Changes to a nanobody designed against HPr

The target is a bacterial HPr family phosphocarrier protein: MSKIEKDIVVMNKKGLHARPAVLFVQMADKFDVAVTIAKGEEQINGKSIMALLMLGAQYKTPLRVTIDGEDAQRAADAIEEFFAKQEEDLTP

The starting nanobody, numbered sequentially rather than by an antibody scheme, is: QVQLVESGGGSVQAGGSLRLSCAASGYSSSSVAMGWFRQAPGKEREGVAALDSSNGNLYYADSVKGRFTVSLDNAKNTVYLQMNSLKPEDTALYYCAALVRYRLPGGTKIYYLYWGQGTQVTVSA

Computed backbone of the complex, before any changes:
């Protein structure tokens, strides 16, 4: 098992609203990892759609993402790619 | 078809309490989370409190921890927000939200987020 931490900035100009939150969790669920997302001092389960919505990360918001599990590097790569995209570039 | 009906808003002096209710109807399957958001004039909508029944997690914004309690009555499909020790900065339009999961043939899951119309909470100094 391995643990990876990434500092990520939300580059979706519309922020982390309902559609990106659903797509993120669907992508993250493909990996056997635990995902924790922090915005400042607020920390949430990255595989929870409602928690992502409550976090309310806007465009250019810095996040600290912690990925822990056997698929950690592959999950980290996918997560980094996800946050680099605009809304229209997100696919199911 | 899905409807969220909020109630319990109103005006109260600082230090007071209110209890918001949100009854949800029209689901063909179960909600996976319910909660409360709020929006003050000139500010963005922010999350207040939620209960995620899919994993048992509770969420509270730091500004309301220890003062607000979210709860769910599964039999009535109703979420409550007990708001104690209210402050003028809690003044906002409070929205109920429900996250509903639908399963399609082939095992695909689709999630919809439904919103109520909001109930006003006003806290006087």
């Amino acid at each position: 098992m391995s643990k990876i931490e990434k500092d990520i900035v939300v580059m979706n100009k519309k922020g982390l609203h309902a559609r990106p939150a659903v797509l993120f969790v669907q992508m993250a669920d493909k990996f056997d990892v635990a995902v924790t997302i922090a915005k400042g001092e607020e920390q949430i389960n990255g595989k929870s759609i409602m928690a992502l919505l409550m976090l309310g990360a806007q465009y250019k918001t810095p996040l600290r993402v912690t990925i822990d599990g056997e698929d950690a590097q592959r999950a980290a790569d996918a997560i980094e790619e996800f946050f680099a995209k605009q809304e229209e570039d997100l696919t199911p | 078809q899905v409807q969220l009906v909020e109630s319990g808003g109103g005006s109260v002096q600082a230090g007071g309490s209110l209890r918001l209710s949100c009854a949800a109807s029209g689901y063909s399957s179960s909600s996976v989370a319910m909660g409360w958001f709020r929006q003050a004039p000139g500010k963005e909508r922010e999350g207040v409190a939620a209960l995620d029944s899919s994993n048992g997690n509770l969420y509270y914004a730091d500004s309301v921890k220890g003062r607000f309690t979210v709860s769910l009555d599964n039999a009535k499909n109703t979420v409550y927000l007990q708001m104690n020790s209210l402050k003028p900065e809690d003044t906002a339009l409070y929205y109920c939200a429900a996250l509903v999961r639908y399963r399609l043939p082939g095992g695909t899951k689709i999630y919809y987020l439904y919103w109520g119309q909001g109930t006003q909470v006003t806290v006087s100094a």

All structures and binding effects described here are inferred by computation, not observed in experiments.

The first step is Y111L, which is predicted to make the interaction weaker than in the starting design. Tyr111, in the binder's CDR3, lies against the target's helical residues Val22 and Ile49. With leucine there, no reliable binding arrangement emerges. Leucine is hydrophobic too, so the loss probably reflects the reach and flat face of the tyrosine ring, or its hydroxyl. The starting sequence remains the working design.

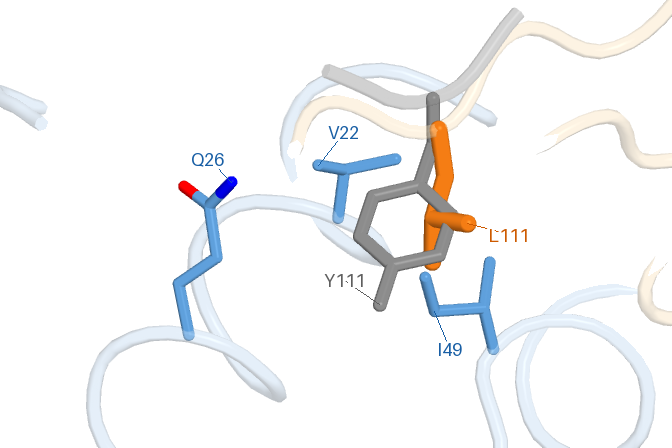
Y111L laid onto the earlier pose, with the old side chain in gray, the new one in orange, and target Val22, Gln26 and Ile49 in blue. Here and below, any dashes link polar atoms that lie close in one sampled model; the description keeps to bonds found in a majority of the models.

Next comes D52Y/K109L, whose predicted binding trails that of the working design. Asp52 in CDR2 hydrogen-bonds to Ser48 in a target loop, while Lys109 in CDR3 only grazes the target's Gln26. The variant cannot be placed on the target with confidence. A bulky ring may fit poorly where a short carboxylate meets the serine, but either change could be responsible, and both are dropped.

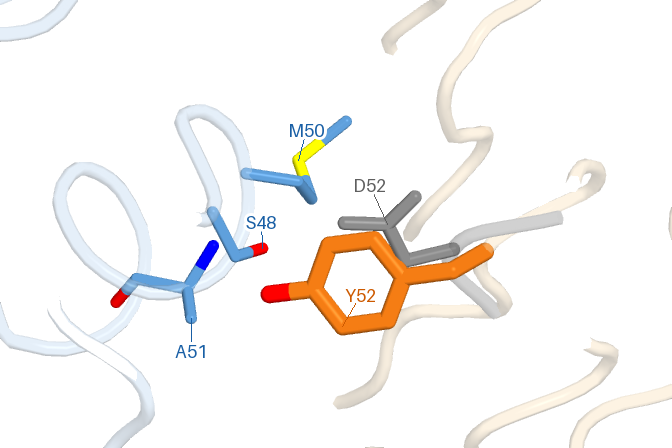
D52Y superimposed on the earlier pose, beside target Ser48, Met50 and Ala51.

A50L/K109D, compared with the working design, produces roughly equivalent modelled binding. Ala50 in CDR2 sits against the target's Met50 and Met54, and leucine keeps both while also reaching Leu53. Asp109 has no lasting contact with the target. Elsewhere, the binder's Asp52 and Tyr59 pick up target Met50, but its Leu113 lets go of Leu53. These gains and losses may cancel, and the pair is not carried forward.

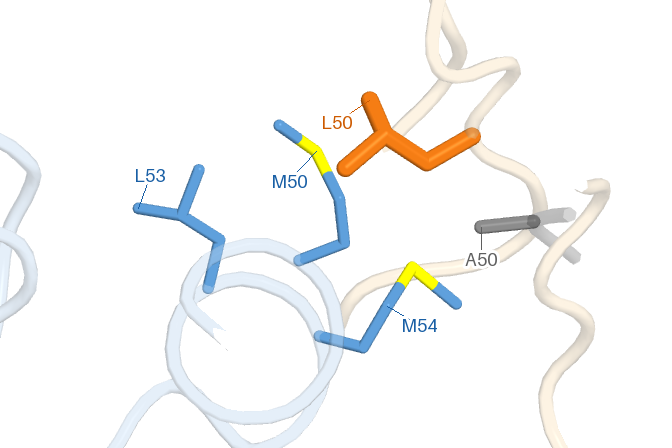
A50L with target Met50, Leu53 and Met54.

Relative to the working design, Y111R is predicted to weaken the interaction. Arginine has the length to reach the target's Val22 and Ile49, but it offers these nonpolar side chains a flexible, charged group in place of a ring, and no well-defined complex results. With leucine also falling short, it seems that neither length nor hydrophobicity alone replaces tyrosine here. Tyr111 stays.

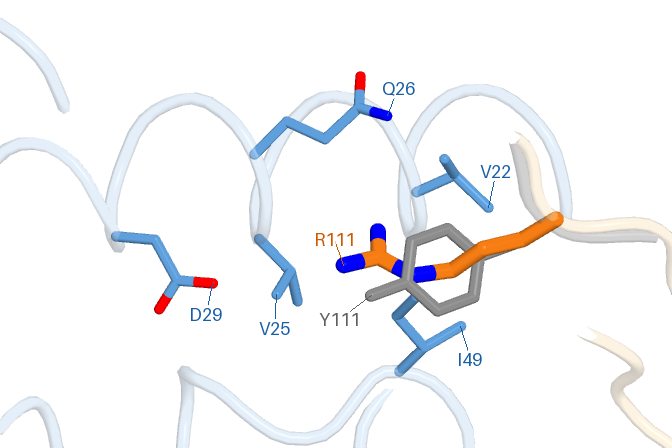
Y111R laid onto the earlier pose, among target Val22, Val25, Gln26, Asp29 and Ile49.

Predicted binding by the L99S variant far surpasses that of the working design. This CDR3 position touches the target's Ile49 as either leucine or serine, and the differences appear further along the loop. Lys109 now forms a salt bridge with target Asp29, and Tyr111 trades target Val22 for Val25 and Gln26, about a turn along the helix. The smaller side chain plausibly gives CDR3 room to settle more favorably against that helix. L99S enters the working design.

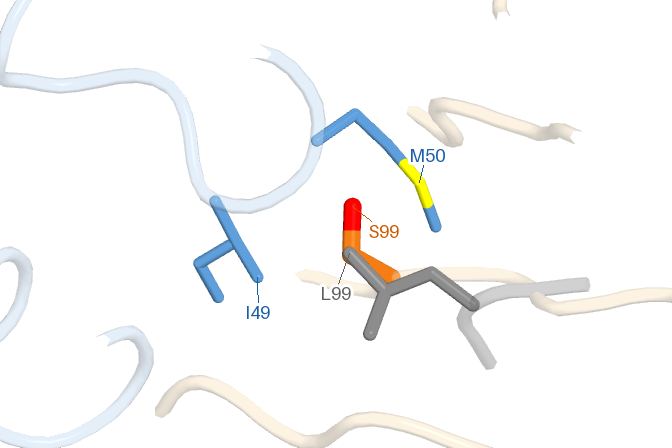
L99S with target Ile49 and Met50.

A33L, compared with this new working design, produces looser computed binding. Ala33 in CDR1 rests on the target's Met50, whereas leucine, despite its size, only brushes Met50 and Ser48. The binder's Ala50 also loses that methionine, and Asp52 loses its hydrogen bond to Ser48. The extra bulk appears to prop the surfaces apart at a spot where a methyl group fits, so alanine is retained.

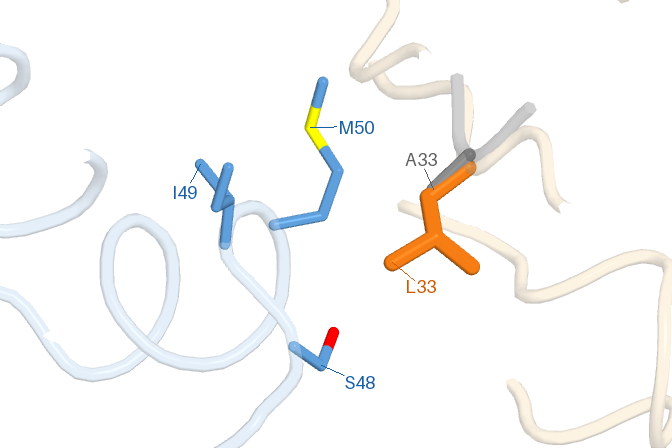
A33L next to target Ser48, Ile49 and Met50.

Relative to the working design, D52S makes the predicted interaction much weaker. It removes the carboxylate that hydrogen-bonds to the target's Ser48, and the binder's placement becomes uncertain. Serine can form hydrogen bonds too, but it is shorter and uncharged. Since nothing else changes, this suggests that the site needs reach, a charged acceptor, or both. The change is discarded.

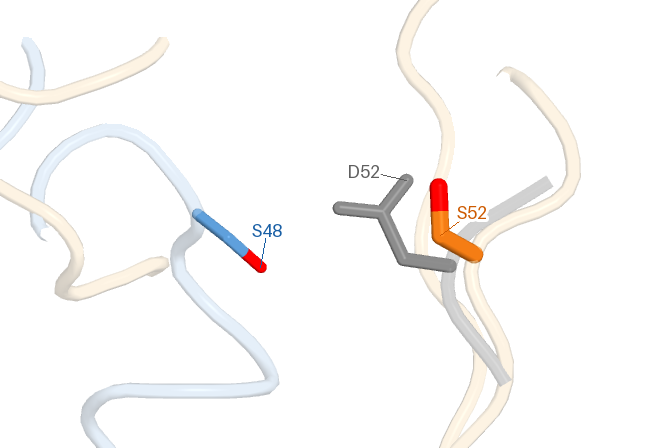
D52S superimposed on the earlier pose, with target Ser48.

Modelled binding by G35F/Y111H falls far behind that of the working design. Gly35 in CDR1 is just within reach of the target's Met50. Tyr111 by now lies across target Val25, Gln26, Asp29 and Ile49, with a hydrogen bond to Asp29. The variant gives no dependable complex. Phenylalanine could crowd the methionine, and histidine's smaller ring may not span the tyrosine's contacts, but the two effects cannot be separated. Neither change is kept.

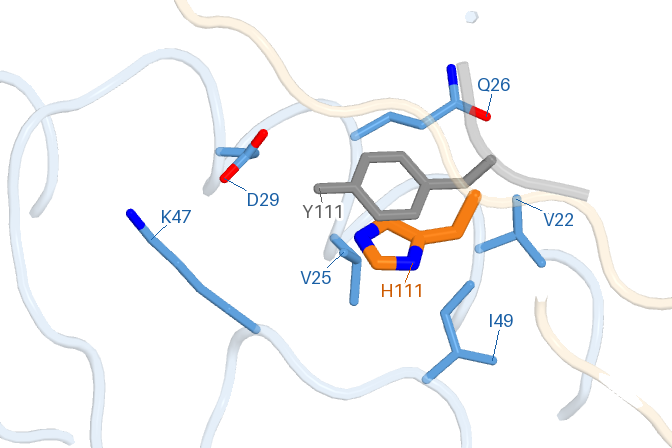
Y111H laid onto the earlier pose, with target residues including Val25, Gln26, Asp29 and Ile49.

A97S produces about the same predicted binding as the working design. Ala97, at the base of CDR3, makes only glancing contact with the target's Met50, and serine does likewise. An added hydroxyl seems to be accommodated without finding a useful partner on the target. The working design keeps alanine.

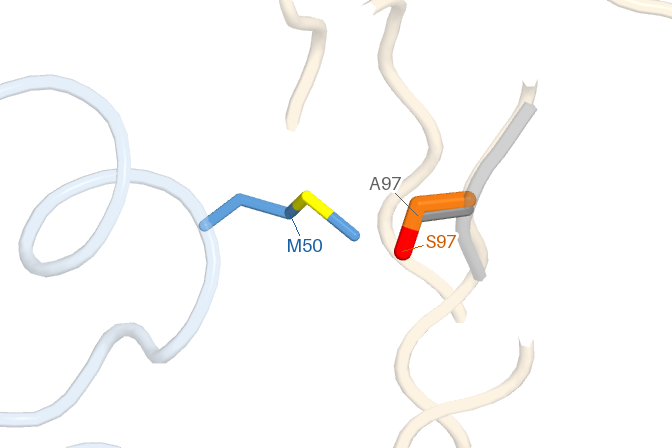
A97S beside target Met50.

Against the working design, D52N/S99W is expected to make the interaction far weaker. Asparagine takes the charge off the binder's hydrogen-bond partner for target Ser48, and tryptophan puts a large ring where Ser99 meets target Ile49. No trustworthy arrangement is found. Crowding at position 99 would fit the earlier benefit of shrinking leucine to serine, although the lost carboxylate could matter as much. Both are set aside.

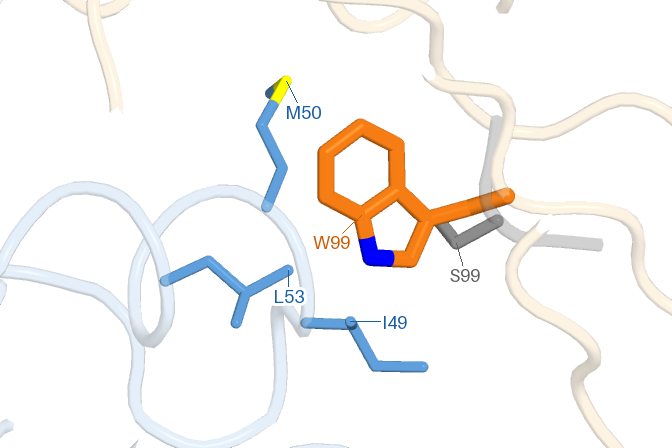
S99W with target Ile49, Met50 and Leu53.

Computed binding by A50Q/L113P trails that of the working design by a wide margin. Both changes alter hydrophobic contacts: the binder's Ala50 meets target Met50 and Met54, and Leu113 in CDR3 meets target Ala18, Val22 and Leu53. Glutamine brings a polar amide to the methionines, while proline shortens the side chain's reach and constrains the backbone. Either might explain why the variant finds no clear position on the target, and neither is retained.

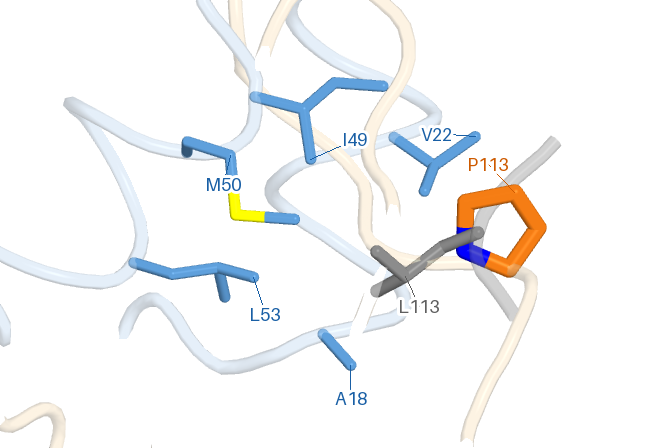
L113P superimposed on the earlier pose, with target Ala18, Val22, Ile49, Met50 and Leu53.

A33V/S99W, compared with the working design, produces much looser predicted binding. It enlarges two small binder residues that touch adjacent target side chains, Ala33 at Met50 and Ser99 at Ile49, and the complex is no longer well defined. Leucine is less favorable than the small residue at each position, so crowding is a reasonable inference, though this step cannot apportion it. The working design is unchanged.

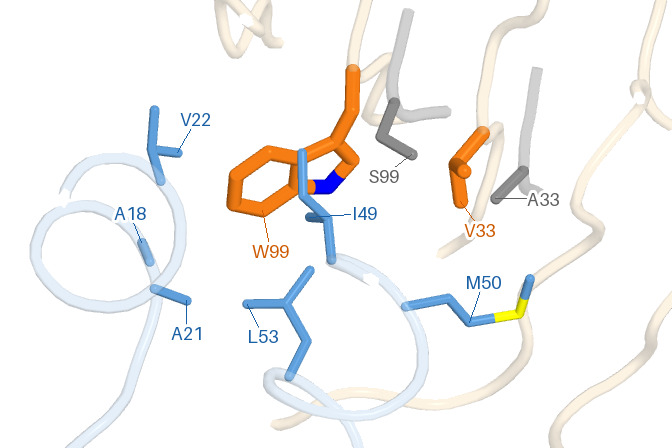
A33V/S99W with target residues including Val22, Ile49, Met50 and Leu53.

Relative to the working design, A50K makes the modelled interaction much weaker. A long, positively charged side chain replaces the methyl group facing the target's Met50 and Met54, and no convincing bound arrangement remains. Leucine is tolerated here in the earlier pair, so the cost of burying a charge against methionines seems a likelier cause than size alone. Ala50 stays.

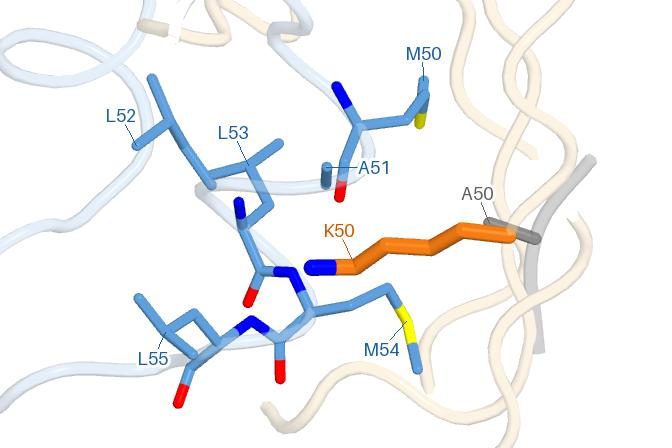
A50K laid onto the earlier pose, alongside target Met50 through Leu55.

Predicted binding by D52E/K109R surpasses that of the working design. Both changes preserve charge while extending reach. Glu52 keeps the hydrogen bond to target Ser48, and Arg109 keeps the salt bridge to target Asp29 while adding a backbone hydrogen bond with Gln26. The binder's Trp115 also comes against target Ala18. Arginine's broad guanidinium group is well suited to a carboxylate, but the gain cannot be assigned to one change. Both join the working design.

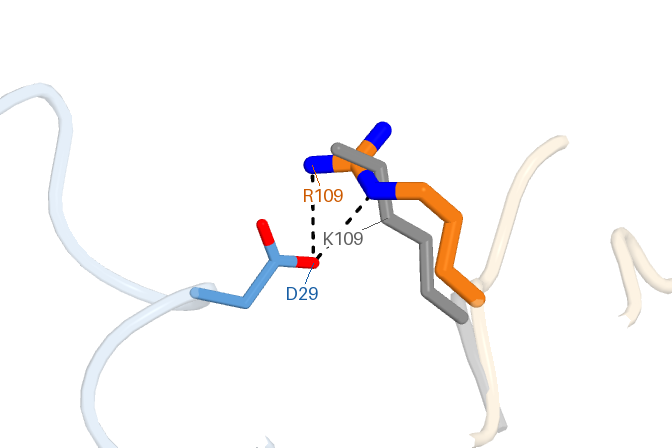
K109R with target Asp29.

S31I, compared with the updated working design, produces tighter computed binding. Neither serine nor isoleucine at this CDR1 position makes a persistent contact with the target, and the only contact difference is that the binder's Trp115 leaves target Ala18 again. The contacts therefore do not explain the gain. An effect of the branched side chain on the shape of CDR1 is possible, but speculative. S31I is carried forward.

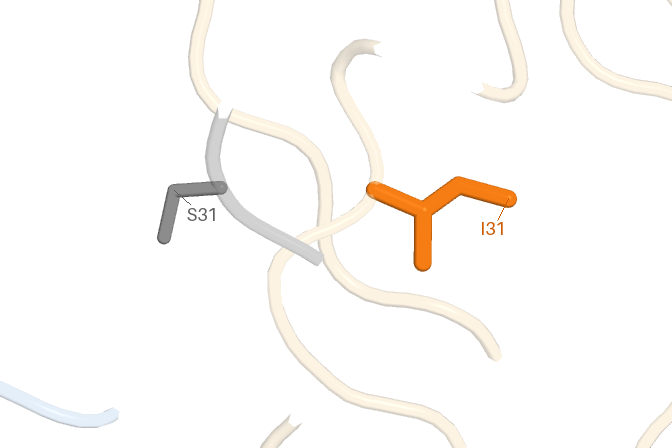
S31I with the old binder laid onto the new pose and no target residue near enough to draw.

Relative to the working design, A50S makes the predicted interaction far weaker. Only a hydroxyl is added to the binder side chain facing target Met50 and Met54, yet the variant has no reliable placement. Burying that hydroxyl probably strips it of water without supplying a good hydrogen-bond partner. Together with the leucine, glutamine and lysine variants, this points to polarity as the main liability here. Alanine is kept.

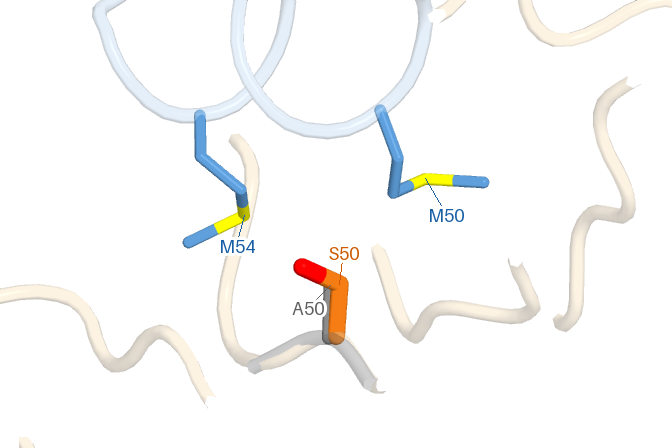
A50S superimposed on the earlier pose, with target Met50 and Met54.

Modelled binding by the Y59Q variant resembles that of the working design. Tyr59 in CDR2 lies against Ile44 on a target strand and Ala51 and Met54 on a target helix. Glutamine gives up Ile44 but holds the other two, which suggests that the ring and its strand contact are dispensable. With no clear gain, Tyr59 remains.

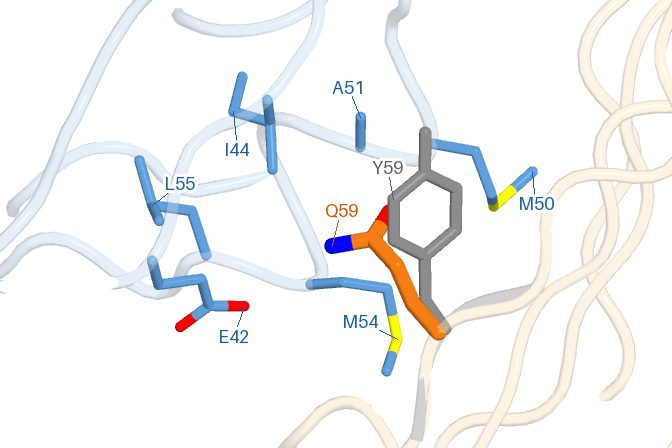
Y59Q with target residues including Ile44, Ala51 and Met54.

A97K, compared with the working design, produces much looser predicted binding. Where the binder's Ala97 just grazes target Met50, lysine forms a salt bridge with target Glu42, lies against Met54 and hydrogen-bonds to its backbone. These contacts, however, belong to a different binding pose. Lysine probably cannot fit where alanine and serine do, and its new partners apparently fail to make up for the rearrangement. The change is dropped.

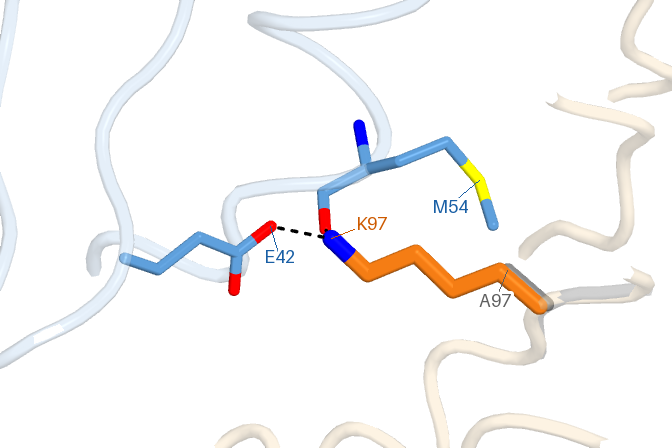
A97K with the old binder laid onto the new pose, showing target Glu42 and Met54.

Relative to the working design, T108S/I110L makes the computed interaction neither clearly stronger nor weaker. Both are conservative changes in CDR3. Position 108 has no stable target contact as threonine or serine, and position 110 only skims the target's Gln26 as isoleucine or leucine. Unlike their neighbors Arg109 and Tyr111, these side chains seem peripheral, and the pair is not adopted.

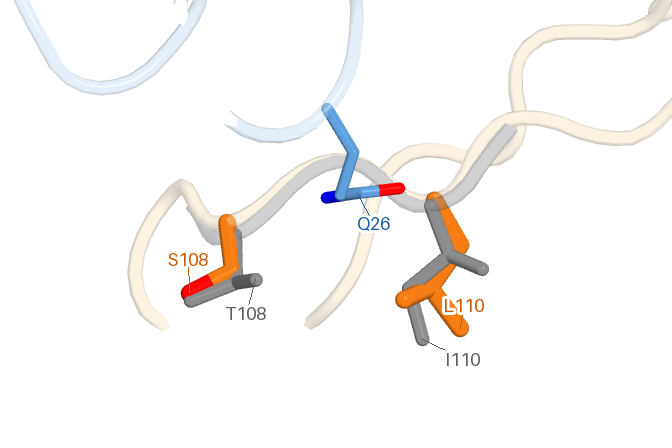
T108S/I110L with target Gln26.

The best design overall carries S31I/D52E/L99S/K109R and is predicted to bind far better than the start, with a confidently modelled interface. Its sequence is: QVQLVESGGGSVQAGGSLRLSCAASGYSSSIVAMGWFRQAPGKEREGVAALESSNGNLYYADSVKGRFTVSLDNAKNTVYLQMNSLKPEDTALYYCAASVRYRLPGGTRIYYLYWGQGTQVTVSA

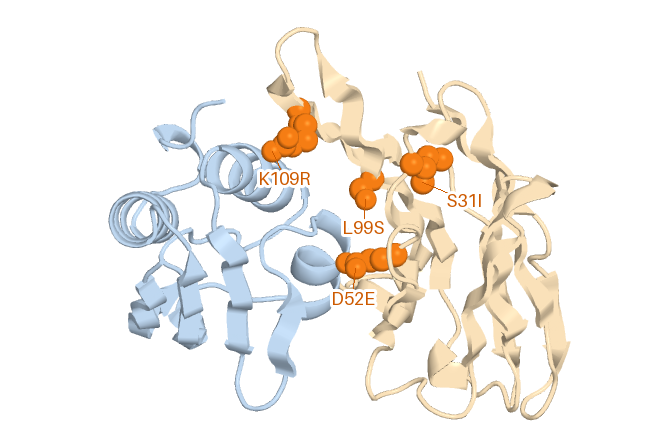
The whole final complex, with the target in pale blue, the binder in pale orange and the side chains that differ from the start as orange spheres.

The predictions favor a binder that fits closely around the target's hydrophobic Ile49, Met50, Leu53 and Met54. On the binder, Ala33, framework Phe37 and Ala50 surround the target's Met50, Ser99 meets Ile49, and Leu113 covers Ala18, Ile49 and Leu53. Small side chains are preferred at binder positions 33, 97 and 99, with serine in place of leucine at 99 giving the largest predicted gain. Position 50 does best when nonpolar, while position 59 can cover target Ala51 and Met54 with either tyrosine or glutamine.

Around that patch, the predictions favor a carboxylate at binder position 52 for target Ser48, a positive side chain at 109 for target Asp29, and tyrosine at 111 to lie across target Val25, Gln26 and Ile49 while hydrogen-bonding to Asp29. Glu52 and Arg109 are favored as a pair, and Ile31 helps for reasons the contacts do not reveal. The things to avoid are bulk at the small positions, polar or charged groups at 50, loss of the acid at 52, and replacement of Tyr111.